# A nanobody against an antibiotic biosynthesis monooxygenase

The target was an antibiotic biosynthesis monooxygenase from Hyphomonadaceae, possibly a single domain of the full protein. Its site combined helical surface, a short stretch of strand and a proline-containing loop. All structures and binding effects described here came from computation rather than experiment.

Target sequence: MLHVYAKITPKPEHYEHAKSAVEAIVPATVKETGCARFEFFTDPNSTTLHLVETWTDQTALDAHYAQPYTKKVFAAYQDWLAKPPEVQTMTRLA

Starting nanobody: QVQLVESGGGLVQAGGSLRLSCAASGSISKDDDVGWYRQAPGKQRELVAAIVVEGFIFYADSVKGRFTLSRDNAKNTVYLQMNSLKPEDTAVYYCNVRLGGSYWGQGTQVTVSS

Modelled complex:
């Protein structure tokens, strides 16, 4: 299992755009082969967005990044984010 | 362990072009975050461009449309093509890889004369 955390920091004027773009792809993403978890969160002050994901392997994650709807989100994020998405893999400890 | 060596800096007139290279001594996988940062005298280090995931490159607003980041996995090298250079681009440019820890090169000076 491959565990991924992503932190998304929108420009303040684009927070709702950034949030809505990922919300729109959740239904399709959770149906992708190899998607075990794809959960989308905001912080208490509605300033940053967070994804907690689990994929069966790297091939499944790569297929997700190749989806047209995922590419569309990344393309829009070039204009909407204050800084690069922070994407990192995690190892389960418990 | 990864060692990073930047090259390709120099003096160039405004409107000119430079291509920076970042060579890695260890393997950089397609999943590694690789990026370029810069620091002008008296300023904080700032992001220029980064590979976030395979197929997505994020650019700072100040360089969009002028700079292009690319990677040659066969040569274990990341490039920054800098076009339409401005005096404001004058800085030391650093390569960075975020793989289990932050790895930085020594930096390469870029000076853009007006």
């Amino acid at each position: 299992m491959l565990h991924v955390y992503a932190k998304i920091t929108p420009k303040p004027e684009h927070y709702e755009h950034a949030k809505s773009a990922v919300e729109a792809i959740v239904p399709a993403t959770v149906k992708e082969t190899g998607c075990a978890r794809f959960e989308f969160f905001t912080d208490p002050n509605s300033t940053t967005l967070h994804l907690v994901e689990t994929w069966t392997d790297q091939t499944a994650l790569d297929a997700h990044y190749a989806q047209p709807y995922t590419k569309k989100v990344f393309a829009a994020y070039q204009d909407w984010l204050a800084k690069p998405p922070e994407v990192q893999t995690m190892t389960r400890l418990a | 362990q990864v060692q990073l060596v930047e090259s390709g800096g120099g003096l160039v007139q405004a409107g000119g072009s430079l291509r920076l290279s970042c060579a890695a001594s260890g393997s950089i996988s397609k999943d590694d975050d690789v990026g370029w940062y810069r620091q002008a005298p008296g300023k904080q280090r700032e992001l220029v461009a980064a590979i976030v995931v395979e197929g997505f490159i994020f650019y700072a607003d100040s360089v969009k449309g002028r700079f292009t980041l690319s990677r040659d996995n066969a040569k274990n090298t990341v490039y920054l093509q800098m076009n339409s250079l401005k005096p404001e681009d004058t800085a030391v440019y650093y390569c960075n890889v975020r793989l289990g820890g932050s790895y930085w090169g020594q930096g390469t000076q870029v000076t853009v004369s007006s």

Numbering ran sequentially along each chain, without an antibody scheme. On the target, Tyr65, Phe74 and Val87 formed a hydrophobic patch beside the loop from Leu81 to Pro85, with polar Lys11, Gln58, Asp62, Gln78 and Asp79 around them. Each candidate carried edits to the binder and was compared with its parent, the best design up to that point.

## CDR2 against the hydrophobic patch and loop

The first candidate changed phenylalanine 56 to leucine and tyrosine 59 to phenylalanine. Phe56 had packed on the target's Phe74 and Pro85, while Tyr59 made a backbone hydrogen bond to its Gln78. The pair scored far below the parent, with no reliable binding pose. Since phenylalanine retained the backbone at 59, losing the ring at 56 seemed the likelier cause.

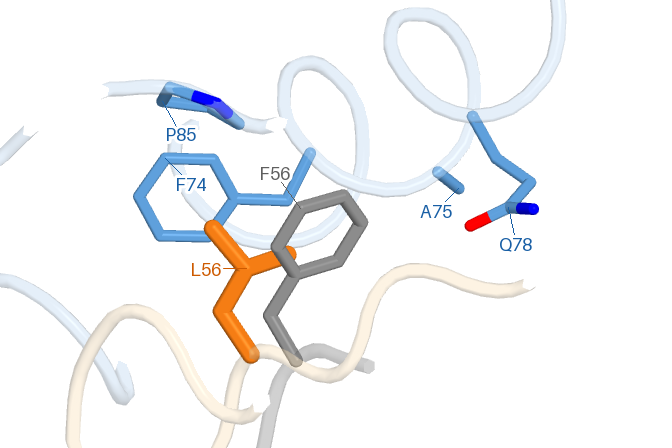
Phenylalanine 56 to leucine near Phe74, Gln78 and Pro85, with the old side chain gray, the new one orange and target residues blue. These views use one predicted model apiece and draw its polar contacts as dashes; the text goes by what most predictions agree on, which may be fewer bonds.

Next came valine 52 to isoleucine and valine 53 to methionine. Val52 had rested on the target's Pro85, and Val53 on its Tyr65, Phe74 and Val87. These edits were expected to hurt badly. The complex could not be modelled with confidence, perhaps because the longer side chains crowded the patch.

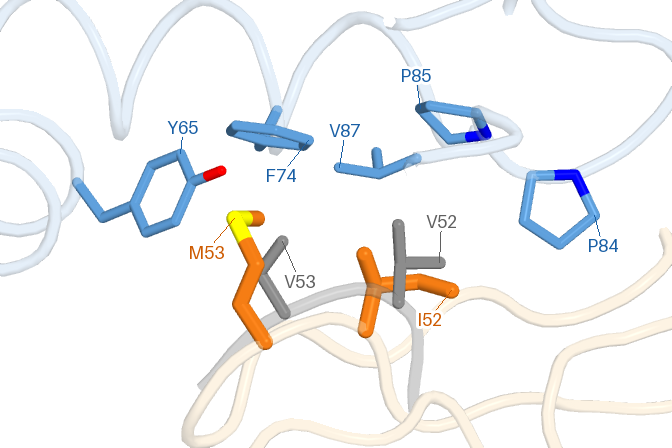
Valine 52 to isoleucine and valine 53 to methionine near target Tyr65, Phe74, Pro85 and Val87.

Alanine 50 to glutamate was paired with valine 53 to alanine. Ala50 had only grazed the target's Pro84, whereas Val53 sat on the patch. This candidate scored below the parent, and its placement was uncertain. Shrinking 53 may have sacrificed packing, or the new charge may have been unwelcome near proline.

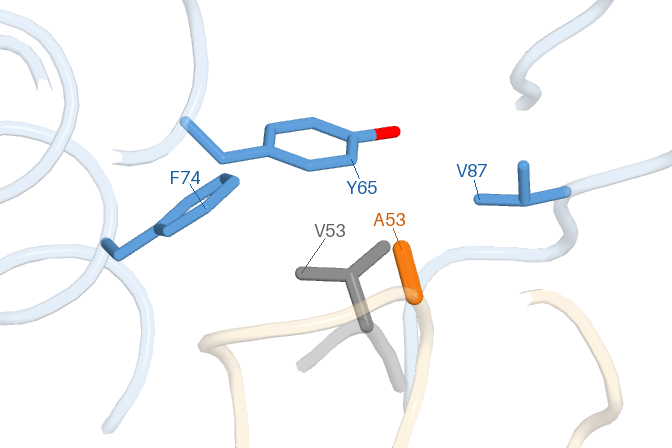
Valine 53 to alanine near target Tyr65, Phe74 and Val87.

Another candidate changed phenylalanine 56 to tyrosine and phenylalanine 58 to leucine. The former had touched the target's Phe74 and Pro85, the latter its Gln78, Leu81, Lys83 and Pro84. The result scored far below the parent, without a dependable pose. A buried hydroxyl or the loss of a flat ring could have been responsible.

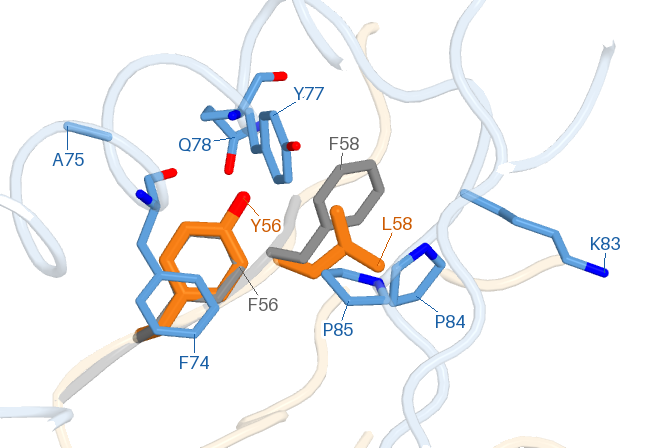
Phenylalanine 56 to tyrosine and phenylalanine 58 to leucine, overlaid on the parent's pose near target Phe74, Gln78 and Pro84.

Valine 53 to leucine and phenylalanine 58 to methionine altered contacts with the target's patch and loop, respectively. Together they were expected to hurt greatly. No convincing complex emerged, suggesting that shape mattered as well as hydrophobicity.

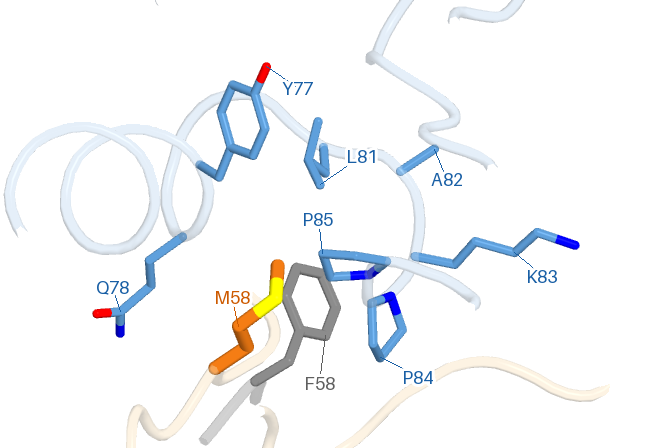
Phenylalanine 58 to methionine near target Gln78, Leu81, Lys83 and Pro84.

Valine 52 to tryptophan and phenylalanine 56 to isoleucine replaced two residues that had leaned on the target's Pro85. The candidate scored far below its parent and lacked a trustworthy pose. The indole may have been too bulky, and isoleucine offered no ring to the target's Phe74.

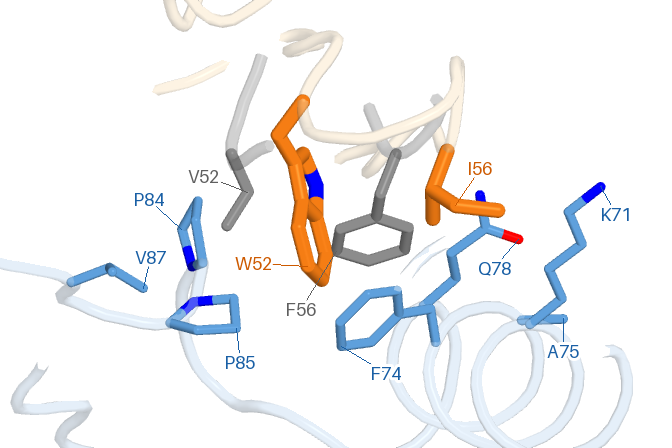
Valine 52 to tryptophan and phenylalanine 56 to isoleucine near target Phe74, Pro85 and Val87.

Valine 52 to leucine then accompanied valine 53 to leucine, at the contacts with the target's Pro85 and hydrophobic patch. This was expected to hurt severely, and the binding mode was unresolved. Leucine is longer and branches farther from the backbone, which may have disturbed a close fit.

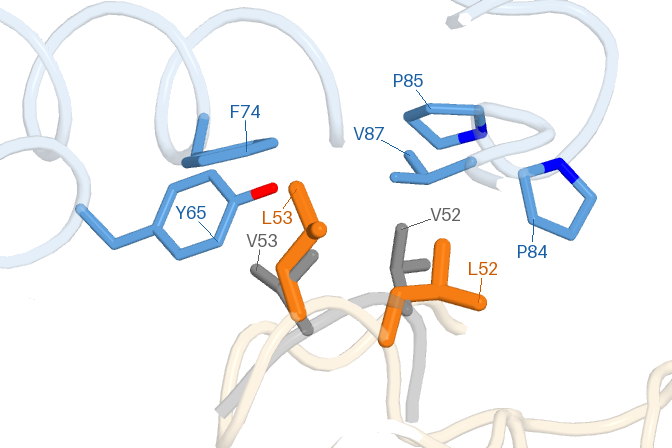
Valines 52 and 53 to leucine, overlaid on the parent's pose near target Tyr65, Phe74, Pro85 and Val87.

Valine 52 to isoleucine returned alongside tyrosine 59 to aspartate, replacing the residues that met the target's Pro85 and Gln78. The combination scored far below the parent. With no firm pose, crowding at 52 could not be distinguished from an effect of the added charge.

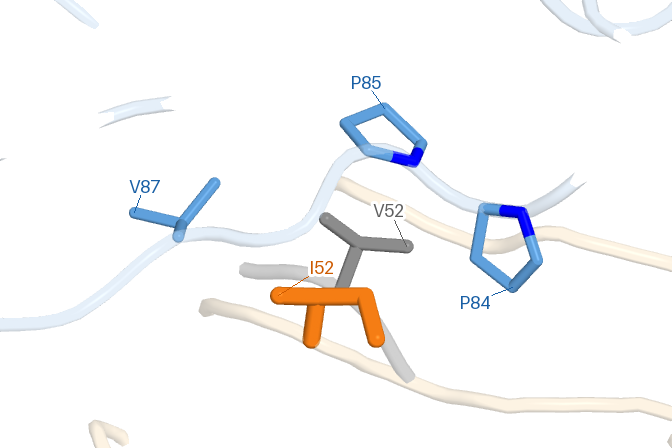
Valine 52 to isoleucine, overlaid on the parent's pose near target Pro84, Pro85 and Val87.

## CDR1 and CDR2 along the helices

One candidate combined aspartate 31 to glutamine with phenylalanine 58 to glutamine. Asp31 had hydrogen-bonded to the target's Gln58 while lying near its like-charged Asp62, and Phe58 had covered the loop. The edits were expected to hurt considerably, leaving the complex ill-defined. Any relief of repulsion was probably outweighed by losing the ring.

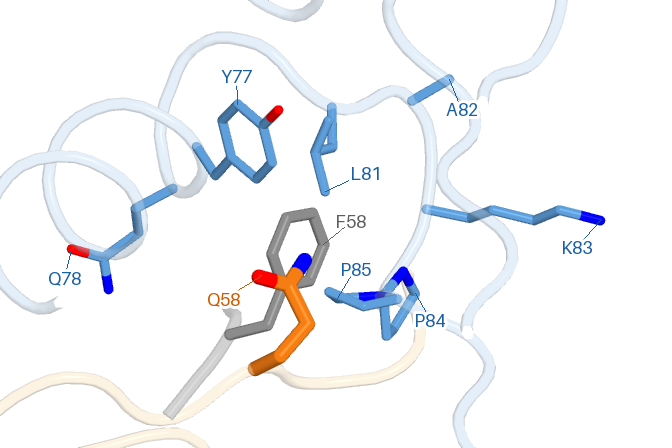
Phenylalanine 58 to glutamine near target Gln78, Leu81, Lys83 and Pro84.

Aspartate 33 to valine came with valine 53 to tryptophan. Asp33 had brushed the target's Val87, on which Val53 packed. The candidate scored far below the parent and could not be placed reliably. Tryptophan plausibly overfilled the space at 53.

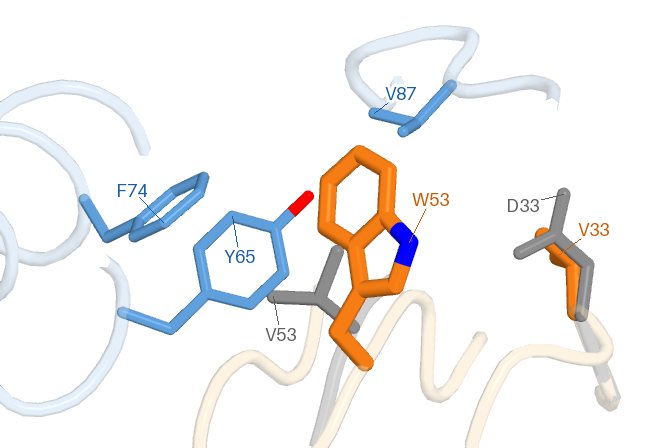
Aspartate 33 to valine and valine 53 to tryptophan, overlaid on the parent's pose near target Tyr65, Phe74 and Val87.

Phenylalanine 56 to aspartate was joined by isoleucine 57 to leucine. Phe56 had lain against the target's Phe74 and Pro85, while Ile57 scarcely reached its Gln78. The pair was expected to hurt heavily, and no credible pose resulted. Burying a carboxylate against nonpolar rings was the likely cost.

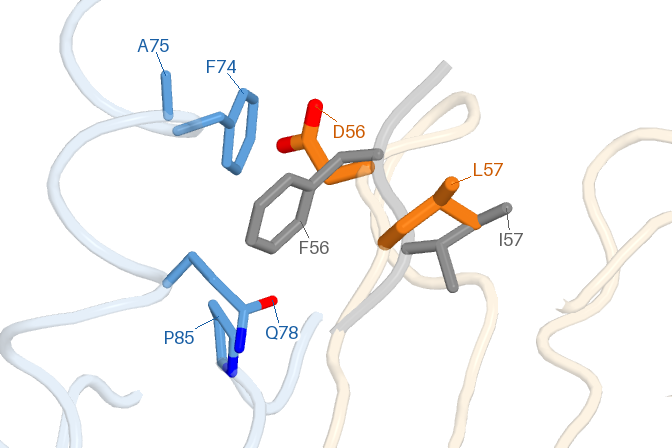
Phenylalanine 56 to aspartate and isoleucine 57 to leucine, overlaid on the parent's pose near target Phe74, Gln78 and Pro85.

Isoleucine 57 to valine and phenylalanine 58 to tyrosine changed a marginal contact with the target's Gln78 and a broad one with its loop. This candidate scored far below the parent, with its orientation in doubt. The original contacts did not explain so large a loss from such conservative edits.

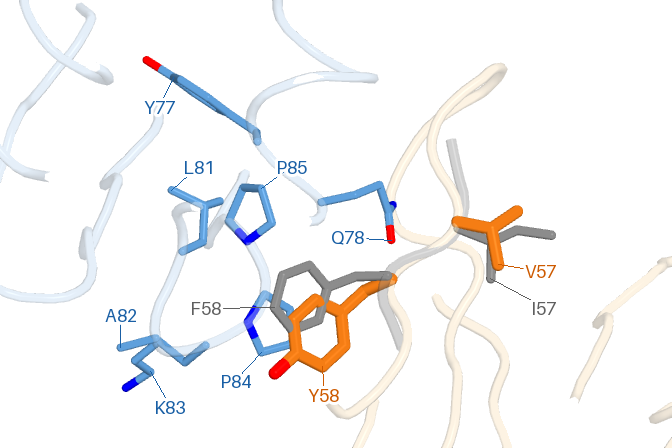
Isoleucine 57 to valine and phenylalanine 58 to tyrosine near target Gln78, Leu81, Lys83 and Pro84.

Aspartate 31 to asparagine was combined with glycine 55 to valine. Asp31 had faced the target's Gln58 and Asp62, and Gly55 had made no lasting contact. The candidate scored above the starting design and became the parent. Asn31 only skimmed the target's Gln58, while Val55 packed on its Tyr65 and Phe74.

Nearby, the binder's Phe56 gained the target's Tyr77, and Phe58 gained its Ala82. Val53 lost contact with Phe74, and Tyr59 lost its hydrogen bond to Gln78. Both reduced repulsion and fuller coverage of the patch could have contributed.

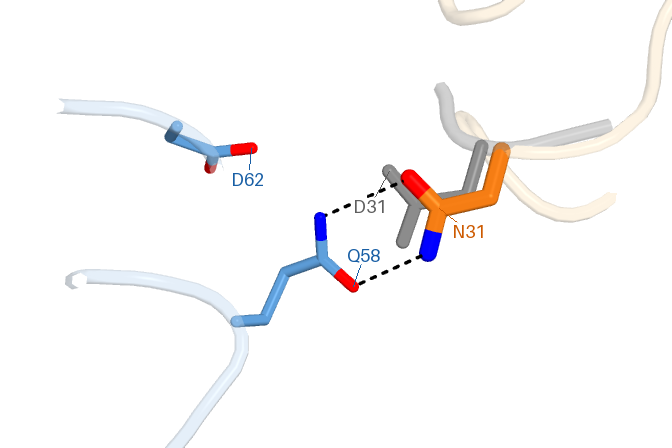
Aspartate 31 to asparagine near target Gln58 and Asp62.

## The proline loop and the polar rim

On this parent, aspartate 33 to serine accompanied phenylalanine 58 to asparagine. Asp33 had lightly touched the target's Val87, and Phe58 now lay on its Ala82, Lys83 and Pro84. The edits were expected to hurt substantially. The pose was uncertain, probably because a small amide could not cover the loop.

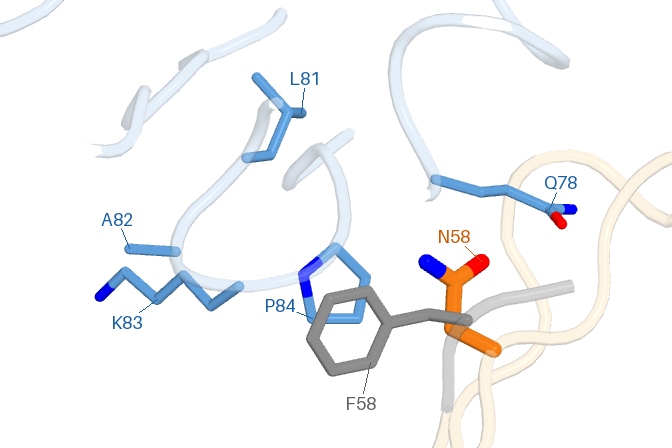
Phenylalanine 58 to asparagine near target Ala82, Lys83 and Pro84.

Valine 53 to phenylalanine and phenylalanine 58 to glutamine followed. Val53 had packed on the target's Tyr65 and Val87, and Phe58 on its loop. The candidate scored far below the parent, with no well-supported complex. It may have added bulk where room was scarce and removed it where it was useful.

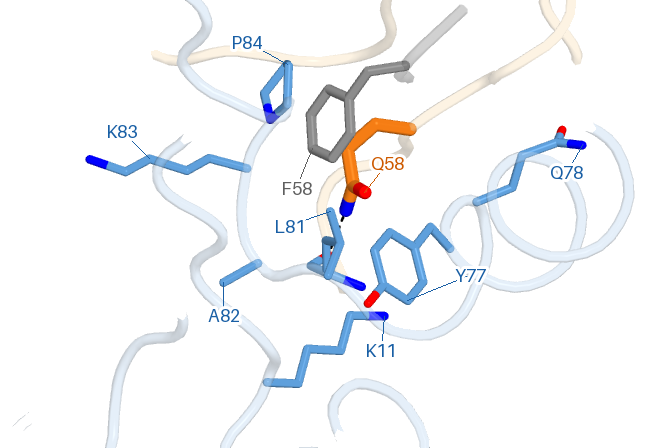
Phenylalanine 58 to glutamine near target Gln78, Ala82, Lys83 and Pro84.

Glutamate 54 to glycine was paired with phenylalanine 58 to tryptophan. Glu54 had no persistent partner, while Phe58 covered the target's Ala82, Lys83 and Pro84. These edits were expected to help, and both were carried forward. Trp58 packed on Lys83 and Pro84, and Gly54 still made no stable contact. The broader ring may have suited the loop, although glycine could also have eased the CDR2 turn.

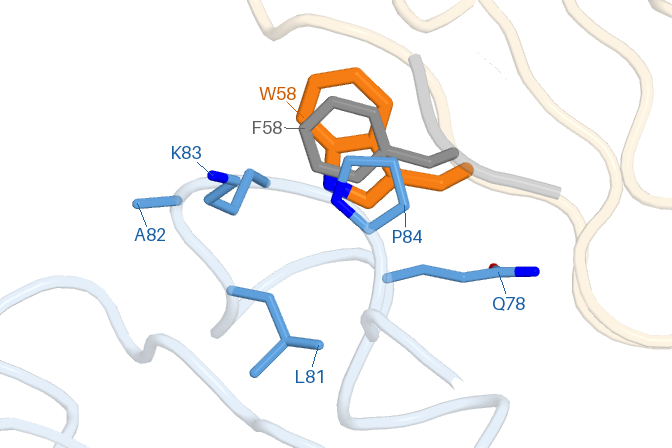
Phenylalanine 58 to tryptophan near target Leu81, Ala82, Lys83 and Pro84.

Asparagine 31 to arginine came with isoleucine 57 to threonine. In this parent, Asn31 grazed the target's Gln58 and Asp62, and Ile57 made a backbone hydrogen bond to its Gln78. The candidate scored above the parent, so both edits were kept. Arg31 formed a salt bridge with Asp62, while Thr57 preserved the backbone bond. Charge pairing was the likelier source of the gain, though it was not tested alone.

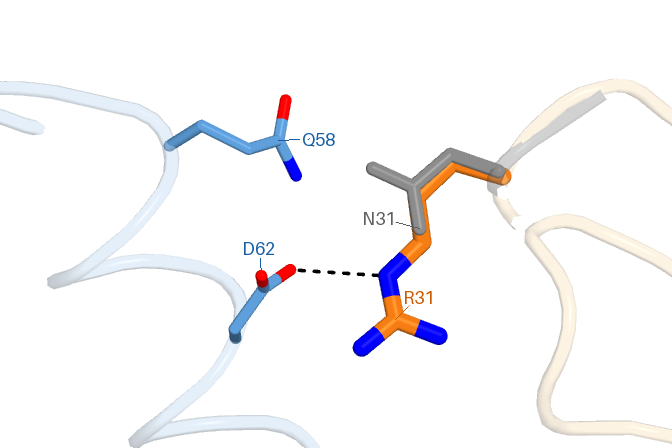
Asparagine 31 to arginine near target Gln58 and Asp62.

## What the site favored

That candidate was the best overall and scored far above the start, with a confidently predicted interface. It carried Arg31, Gly54, Val55, Thr57 and Trp58.

Final nanobody: QVQLVESGGGLVQAGGSLRLSCAASGSISKRDDVGWYRQAPGKQRELVAAIVVGVFTWYADSVKGRFTLSRDNAKNTVYLQMNSLKPEDTAVYYCNVRLGGSYWGQGTQVTVSS

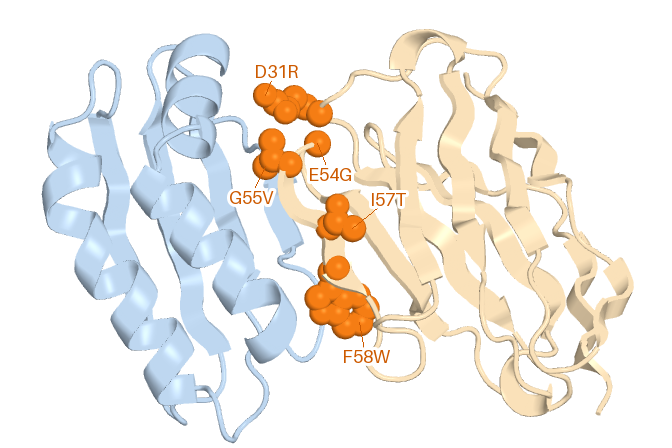
The final complex, with the target pale blue, the binder pale orange and side chains that differ from the start as orange spheres.

The predictions favored compact hydrophobic residues on the target's patch: the binder's Val53 against Tyr65 and Val87, and Val55 against Tyr65 and Phe74. Beside them, they favored phenylalanine at 56, spanning the target's Phe74, Tyr77, Gln78 and Pro85. At 58 they favored tryptophan, which in the final model covered the target's Ala82, Lys83 and Pro84 and hydrogen-bonded to its Leu81 backbone. Framework Leu47 also packed on Pro84.

At the rim, the preferred arrangement put a positive side chain at binder position 31, opposite the target's Asp62. The binder's Thr57 and Lys64 hydrogen-bonded to the target's Gln78, while Asp61 and Lys64 formed salt bridges with its Lys11 and Asp79, respectively.

The predictions argued against enlarging Val52, resizing Val53, replacing Phe56, or placing aliphatic residues, amides or tyrosine at 58. Because every edit came in a pair, these preferences remained inferences about the individual positions.